# Exploring a minibinder's interface with a serine/threonine protein phosphatase

The starting design is a 63-residue minibinder that lays two helices against its target, a serine/threonine protein phosphatase.

Target sequence, possibly a single domain: MPPESWIEHRRPGDRERLGWIRPDGDGFVAHDALGREATGTVDWLTAEEALEERGLHWLADLYQLDLPDGTRERVRIVEVTPERVVVKVDDFGAVDVVTASYVLPFPAPDTLRPFEGDASTFEGGLLPA

Starting binder sequence: SLIERIFSDIKILNQFNAAFQKYLRMYESGKASDEDIEDMIIKLIKLLEYFREELEKEIKKEQ

Folding the sequences together gives this model.
């Protein structure tokens, strides 16, 4: 759950939750939809504008998850709530394959990062043909 | 200190006043809804609760 000092921010119009804004010193810090810091300490309007500019489309990107054993999984985000983030190992388009899921805390941990490799390759796994 | 806490809260409220005026202009132009204005009021309420909590902590430190 986000701390009580985090103030929810929704996009005007469609009212999608874009993240949170929290007081910090004489200003505010924006937190994105995964609960991660999106700005430094800025004024309120700047924090709102940062979240609105980022939107939500980036949640559909491909990610990598570092596991405790030192391997990396290529994952997609399938659920984001103020209680948890759920990711699923990418199935490479295989419709009927069940792949592993991981339940992560909210805010999302630093082990979940945007995928940096070629989408057709994966550092910790087999390349698709 | 208590005094530093209060000055910080005033600076924050001044920033929020500017945001509220922006949303009122958006409302008048049809770019924001009644719900968007209500959201600004809810944000202000949460901010005031934050100020109250931080003030209580500061008072306890000075006891």
């Amino acid at each position: 759950m986000p701390p009580e000092s985090w103030i929810e921010h929704r996009r005007p119009g469609d009212r999608e939750r874009l993240g949170w804004i929290r007081p910090d010193g004489d200003g505010f810090v924006a937190h994105d939809a995964l609960g991660r810091e999106a700005t430094g300490t800025v004024d309120w309007l700047t924090a709102e504008e940062a979240l609105e500019e980022r939107g939500l489309h980036w949640l559909a990107d491909l990610y990598q998850l570092d596991l405790p054993d030192g391997t990396r999984e290529r994952v997609r985000i399938v659920e984001v709530t103020p209680e948890r983030v759920v990711v699923k190992v990418d199935d490479f388009g295989a419709v009927d394959v069940v792949t592993a899921s991981y339940v992560l805390p909210f805010p999302a941990p630093d082990t979940l990062r945007p995928f940096e490799g070629d989408a057709s390759t994966f550092e910790g796994g087999l390349l698709p043909a | 200190s208590l005094i530093e806490r209060i000055f910080s809260d005033i600076k924050i409220l001044n920033q929020f006043n500017a945001a509220f005026q922006k949303y009122l202009r958006m409302y008048e132009s049809g770019k924001a809804s009644d719900e968007d204005i209500e959201d600004m009021i809810i944000k202000l309420i949460k901010l005031l609760e934050y100020f109250r909590e931080e003030l209580e902590k500061e008072i306890k430190k000075e006891q």

Helix 1 runs from the target's G25–D26 loop across F28, W44 and L45. Helix 2 meets target R15 at one end, crosses I7, and reaches S5 and E4. All structures here are computed, and each substitution's effect is inferred from the predicted interface, not measured.

Each variant is built on the best design so far, called the template. Substitutions always refer to the binder.

## D36G

Would swapping the template for the D36G variant improve predicted binding?

Result: No, it's a lateral change. Glycine gives up packing on target P12 and a salt bridge to R15, so these seem dispensable here. The template keeps D36.

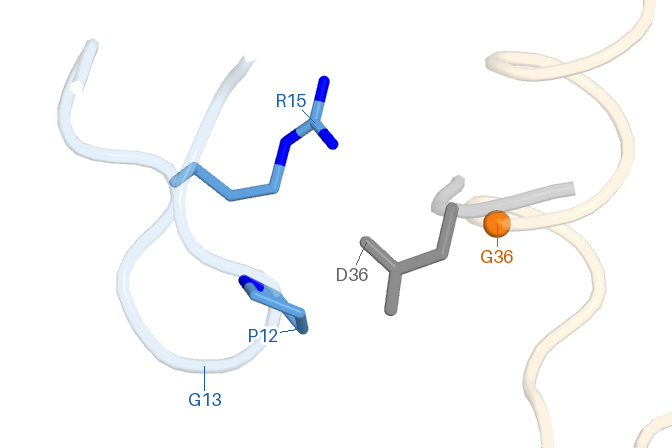
D36G beside target P12, G13 and R15, with the old side chain gray, the new residue orange and the target's residues blue. In every panel, a dashed line is a polar contact in that particular model; the text follows the consensus of the predictions, so the two can differ.

## S8I+E53R

Is the S8I+E53R variant predicted to bind more strongly?

Result: Yes, it appears to, and it becomes the template. I8 loses serine's hydrogen bonds to target G25 and D26. R53 replaces a negative charge near target E4 with a salt bridge. Turning repulsion into attraction is a plausible explanation, though neither substitution is tested alone.

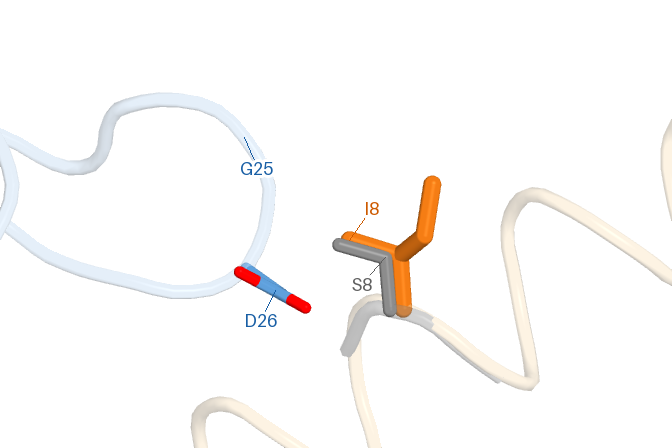
S8I beside target G25 and D26.

## Q15R+L47D

True or false: with Q15R+L47D, predicted binding falls below the template's?

Result: True, far below. In the template, Q15 hydrogen-bonds to target D26's backbone and rests against F28 and D43, while L47 covers target I7. The variant cannot be placed reliably, so its contacts are unknown. Putting charges beside nonpolar surface may be costly.

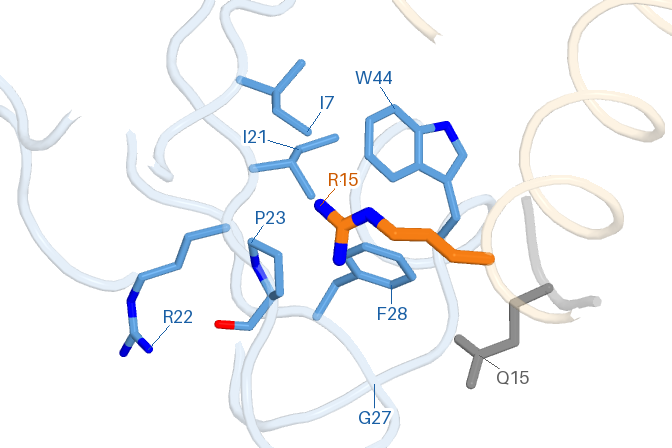
Q15R, laid onto the template's pose, near target I7, P23, F28 and W44.

## Y23S+L47W+Y50K

So if I introduce Y23S+L47W+Y50K, does predicted binding go down?

Result: Yes, it drops sharply. S23 loses tyrosine's hydrogen bond and packing with target E48, and K50 keeps target P23 but loses S5. W47 extends from target I7 to P23, F28 and W44, yet that wider reach does not rescue the combination.

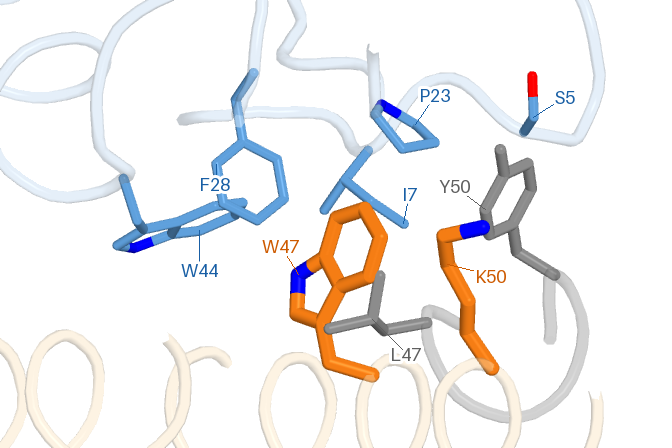
L47W and Y50K among target S5, I7, P23, F28 and W44.

## Y50F

Would adopting Y50F improve modelled binding?

Result: No, it's a sideways move. Phenylalanine sits against target S5 and P23 just as tyrosine does, suggesting that the hydroxyl adds little. Y50 stays.

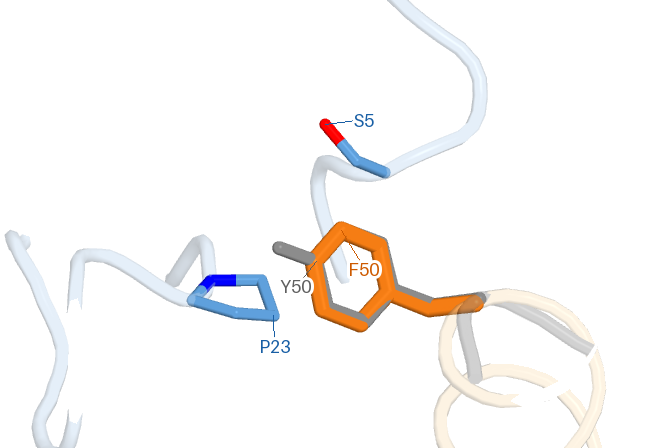
Y50F beside target S5 and P23.

## K43F

Is the K43F variant predicted to bind more strongly?

Result: No, it appears to bind more weakly. Phenylalanine keeps lysine's packing on target I7 and W44 but loses the hydrogen bond to H9 and salt bridge to E48. Binder F16 and L47 also lose contact with target W44 and I7, respectively, so the ring may unsettle nearby packing.

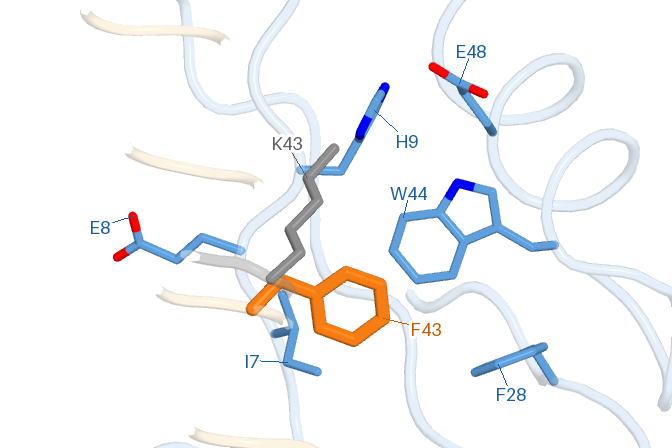
K43F near target I7, H9, W44 and E48.

## K43Y

True or false: K43Y is expected to weaken binding?

Result: False; predicted binding is about as good. Tyrosine lies against target I7 and E8, giving up H9, W44 and E48. Lysine's polar contacts therefore look replaceable. Binder F16 and L47 keep their packing this time, which may explain the difference from phenylalanine. The template is unchanged.

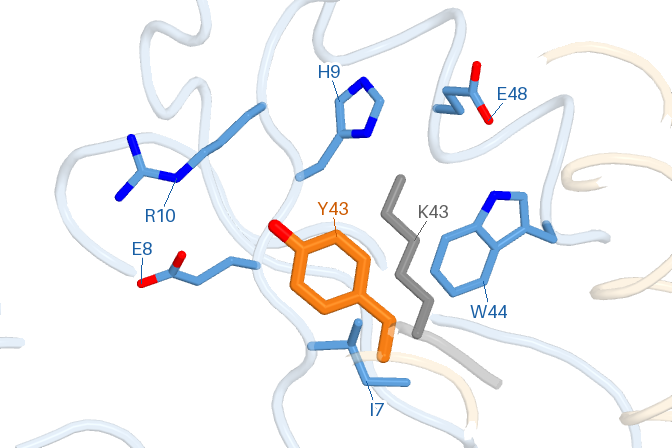
K43Y near target I7, E8, H9, W44 and E48.

## I12V+Q15E

If I introduce I12V+Q15E, does computed binding go down?

Result: Yes, it drops. V12 still touches target D26 and F28. E15 keeps target D43 but loses F28 and the hydrogen bond to D26's backbone. Glutamate lacks glutamine's hydrogen-bond donor and brings negative charge to an acidic patch, a likely cost, although valine may contribute.

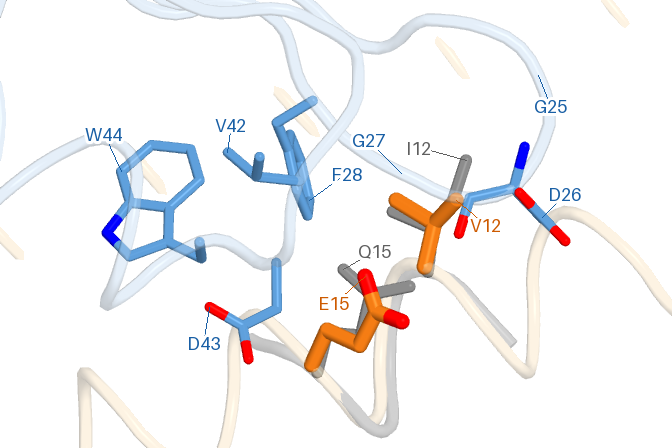
I12V and Q15E near target D26, F28, D43 and W44.

## I8S+D36M

Would switching to I8S+D36M improve predicted binding?

Result: No, it comes out level, and the template stays. Position 8 only grazes the target loop with either residue, and M36 loses contact with target P12. Restoring serine without apparent cost hints that E53R drove the earlier gain.

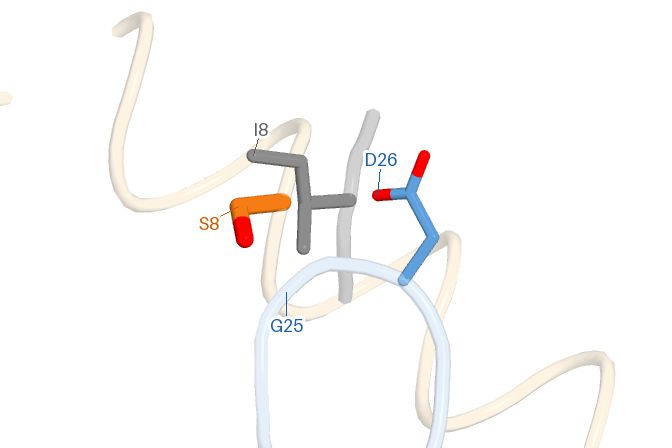
I8S beside target G25 and D26.

## K11G+L47K

Is K11G+L47K predicted to bind more tightly?

Result: No, it appears far weaker. The side chains resting on target D26 and I7 are both replaced, and no dependable binding arrangement emerges. Glycine may destabilize helix 1, and lysine may suit the nonpolar site poorly, but the pair cannot separate these effects.

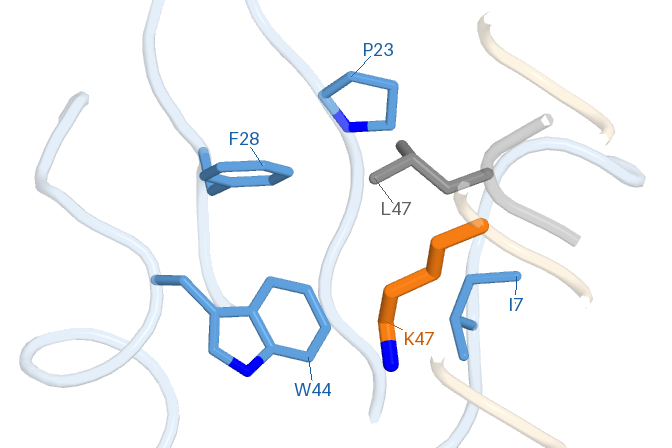
L47K near target I7, P23, F28 and W44.

## I12Q

True or false: with I12Q, the binder is predicted to bind less well?

Result: False; predicted binding is far better, and this becomes the template. Glutamine preserves isoleucine's packing on target D26 and F28 while adding hydrogen bonds to the backbone of G25 and G27. Its amide seems well matched to this loop's polar groups. Binder K46 also gains contact with target I7, and binder L47 with target F28.

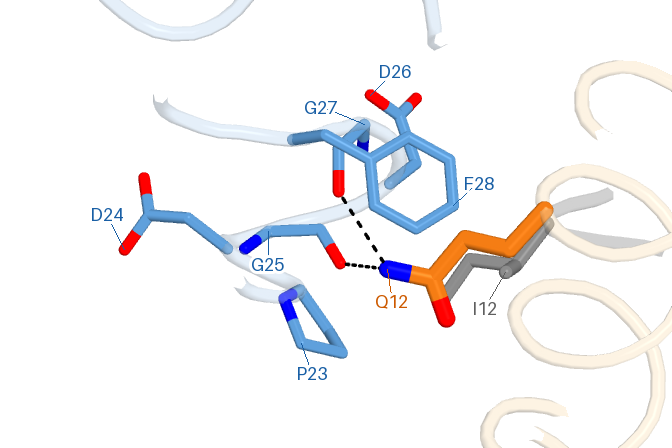
I12Q beside target G25, D26, G27 and F28.

## Q12W+K43I+K46F

So if I introduce Q12W+K43I+K46F, does predicted binding fall?

Result: Yes, it falls. W12 loses the hydrogen bonds to the target loop, and I43 retains only target W44. F46 spreads from target I7 onto F28 and W44, but the binder shifts and its Q15 lets go of target D26 and F28. Extra aromatic packing apparently fails to cover the losses.

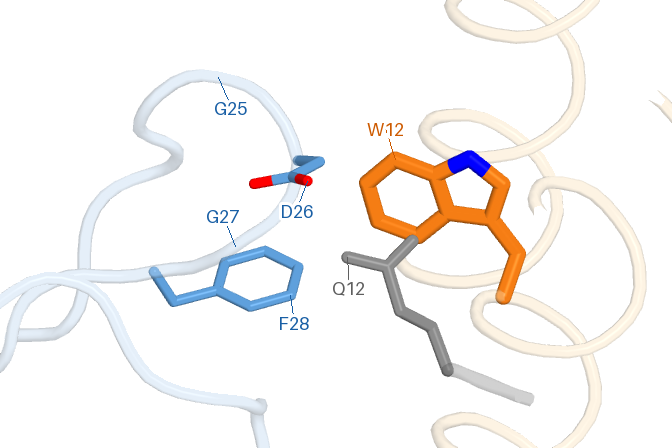
Q12W near target G25 through F28, with the old binder laid onto the new pose.

## Q12Y+Y50W+R53Q

Would replacing the template with Q12Y+Y50W+R53Q improve modelled binding?

Result: No, it's a setback. The binder shifts, with Y12 bonding to target D26's backbone instead of G25 and G27. W50 trades target S5 for F28, and Q53 loses the salt bridge to target E4. Any of these could contribute.

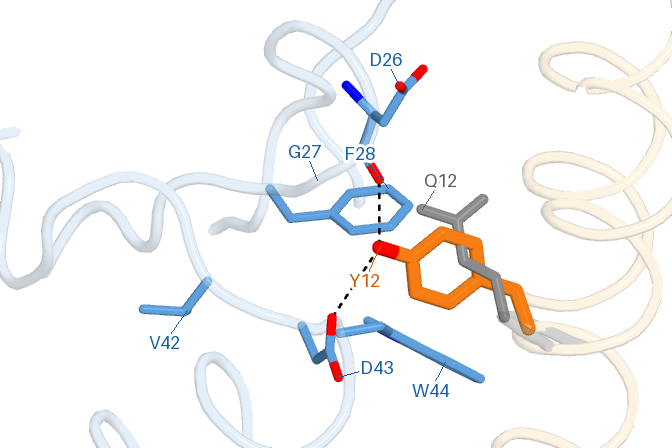
Q12Y near target D26, F28, D43 and W44, with the old binder laid onto the new pose.

## A19D

Is the A19D variant expected to bind more strongly?

Result: No, it appears weaker. Aspartate keeps alanine's contacts with target W44 and L45 and even hydrogen-bonds to W44. However, it places a negative charge near target E48, and that repulsion probably outweighs the new bond.

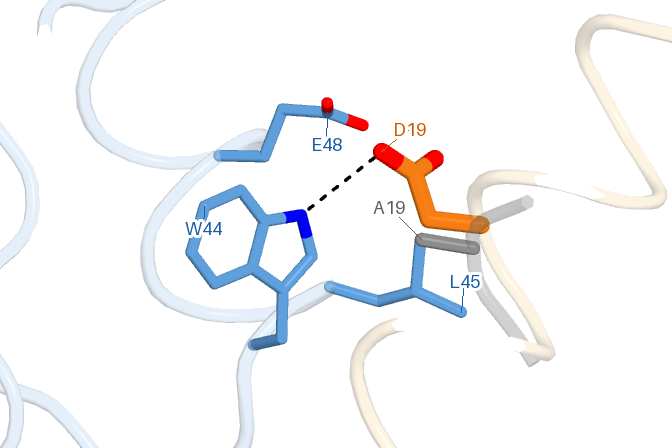
A19D beside target W44, L45 and E48.

## I8L+K22E+D36M

True or false: I8L+K22E+D36M lowers predicted affinity?

Result: False; the prediction is about the same. L8 and M36 preserve packing on target D26 and P12, respectively, while position 22 only brushes target L45 with either charge. These sites look tolerant, and the template stays.

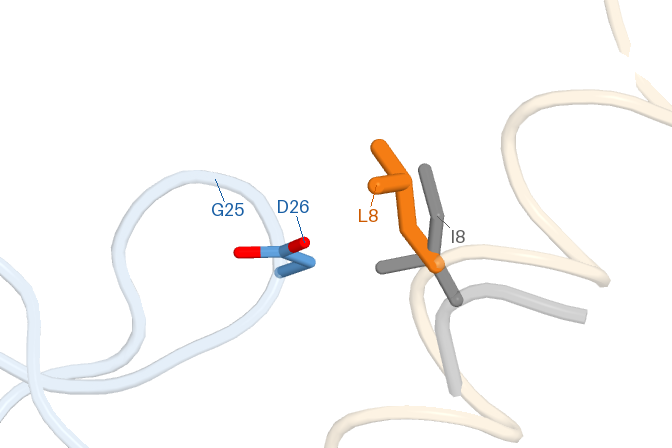
I8L beside target G25 and D26.

## Q15L+D36Y+R53I

If I introduce Q15L+D36Y+R53I, does modelled binding go down?

Result: Yes, it declines. L15 still rests on target F28 and D43 but cannot make glutamine's hydrogen bonds to the D26 and W44 backbone. Y36 keeps target P12, while I53 forfeits the salt bridge to target E4. The lost polar contacts are the likely cause.

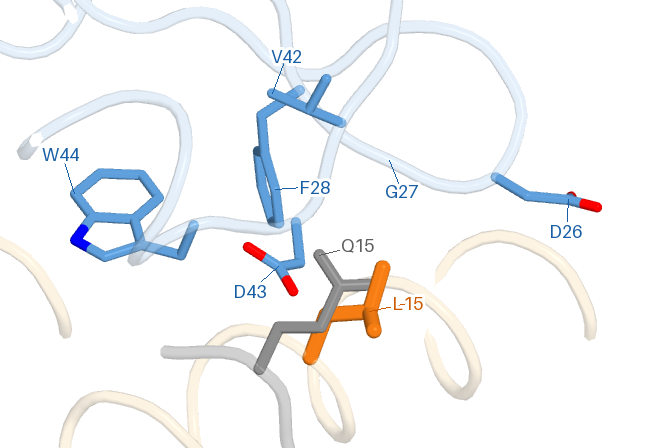
Q15L near target D26, F28, D43 and W44.

## E28K

Would adopting E28K improve predicted binding?

Result: No, it's a lateral change. Neither residue makes lasting contact with the target, which probably explains why reversing the charge matters so little. The binder keeps E28.

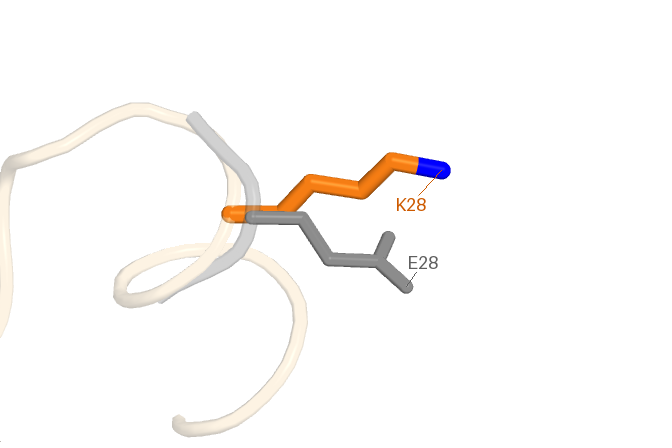
E28K, with no target residue close enough to draw.

## Y23R+E35K+K43A

Is Y23R+E35K+K43A predicted to bind more strongly?

Result: Yes, it appears stronger and becomes the template. R23 keeps target P12 and replaces tyrosine's hydrogen bond to E48 with a salt bridge. K35 still touches target R15 but loses its salt bridge, and A43 gives up lysine's contacts, merely grazing target I7. Elsewhere, binder K22 pairs with target E49, and binder D36 bonds to target G13's backbone. R23 may take over as E48's charged partner, though no substitution can be credited alone.

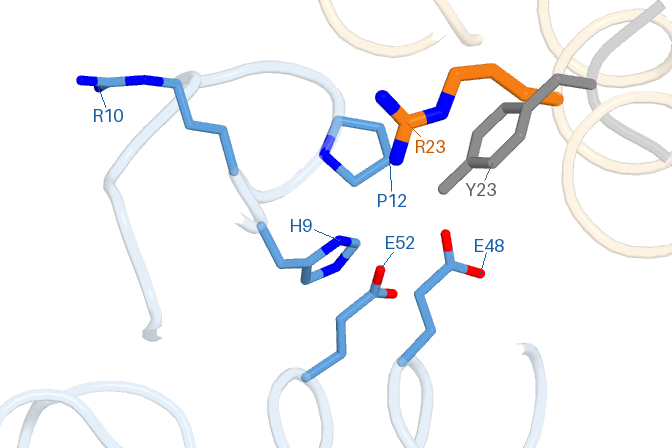
Y23R near target P12, E48 and E52.

## D39S

True or false: with D39S, predicted binding falls short of the template's?

Result: False; it holds steady. Serine replaces the salt bridge to target R15 with a hydrogen bond, while binder D36 picks up a salt bridge to that arginine, possibly compensating. The template keeps D39.

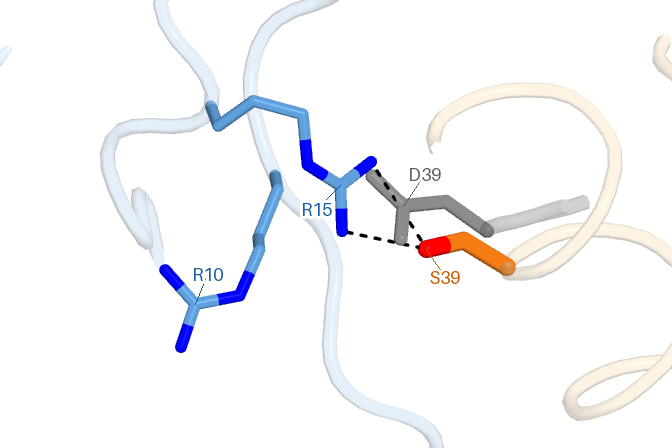
D39S beside target R10 and R15.

## The final design

The best design carries S8I+I12Q+Y23R+E35K+K43A+E53R. It is predicted to bind far better than the start, with a confidently modelled interface.

Final sequence: SLIERIFIDIKQLNQFNAAFQKRLRMYESGKASDKDIEDMIIALIKLLEYFRRELEKEIKKEQ

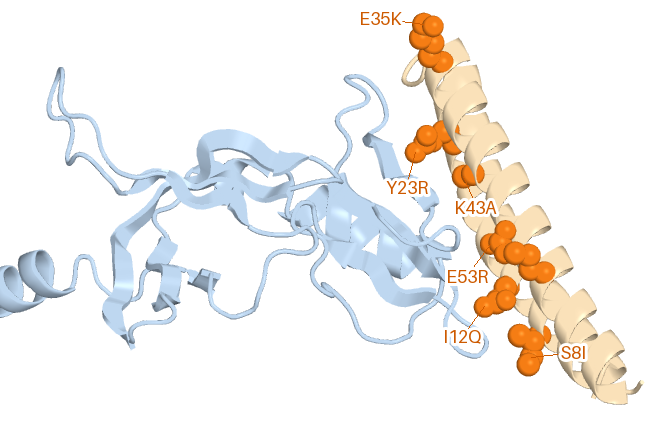
The final complex, with the target pale blue, the binder pale orange and side chains that differ from the start as orange spheres.

## What this target wants from a binder

The predictions favor glutamines at binder positions 12 and 15, where they can hydrogen-bond to the backbone of the target's G25–G27 loop while resting on F28. Q12 has the clearest evidence, a large gain from a single substitution.

They also favor uncharged packing across the middle: binder F16 and A19 on target W44, binder L47 on target I7 and F28, and tyrosine or phenylalanine at position 50 over target S5 and P23. Around this, the best design pairs opposite charges, with binder K11, K22, R23 and R53 facing target D26, E49, E48 and E4, respectively. Binder positions 8, 28 and 36 look permissive, and 39 accepts aspartate or serine opposite target R15. Position 43 need not be lysine, although phenylalanine fares worse.

The predictions argue against aspartate at 19, close to target E48. Combined substitutions also caution against bulky aromatics at 12, replacing Q15, and especially putting a charge or tryptophan at 47.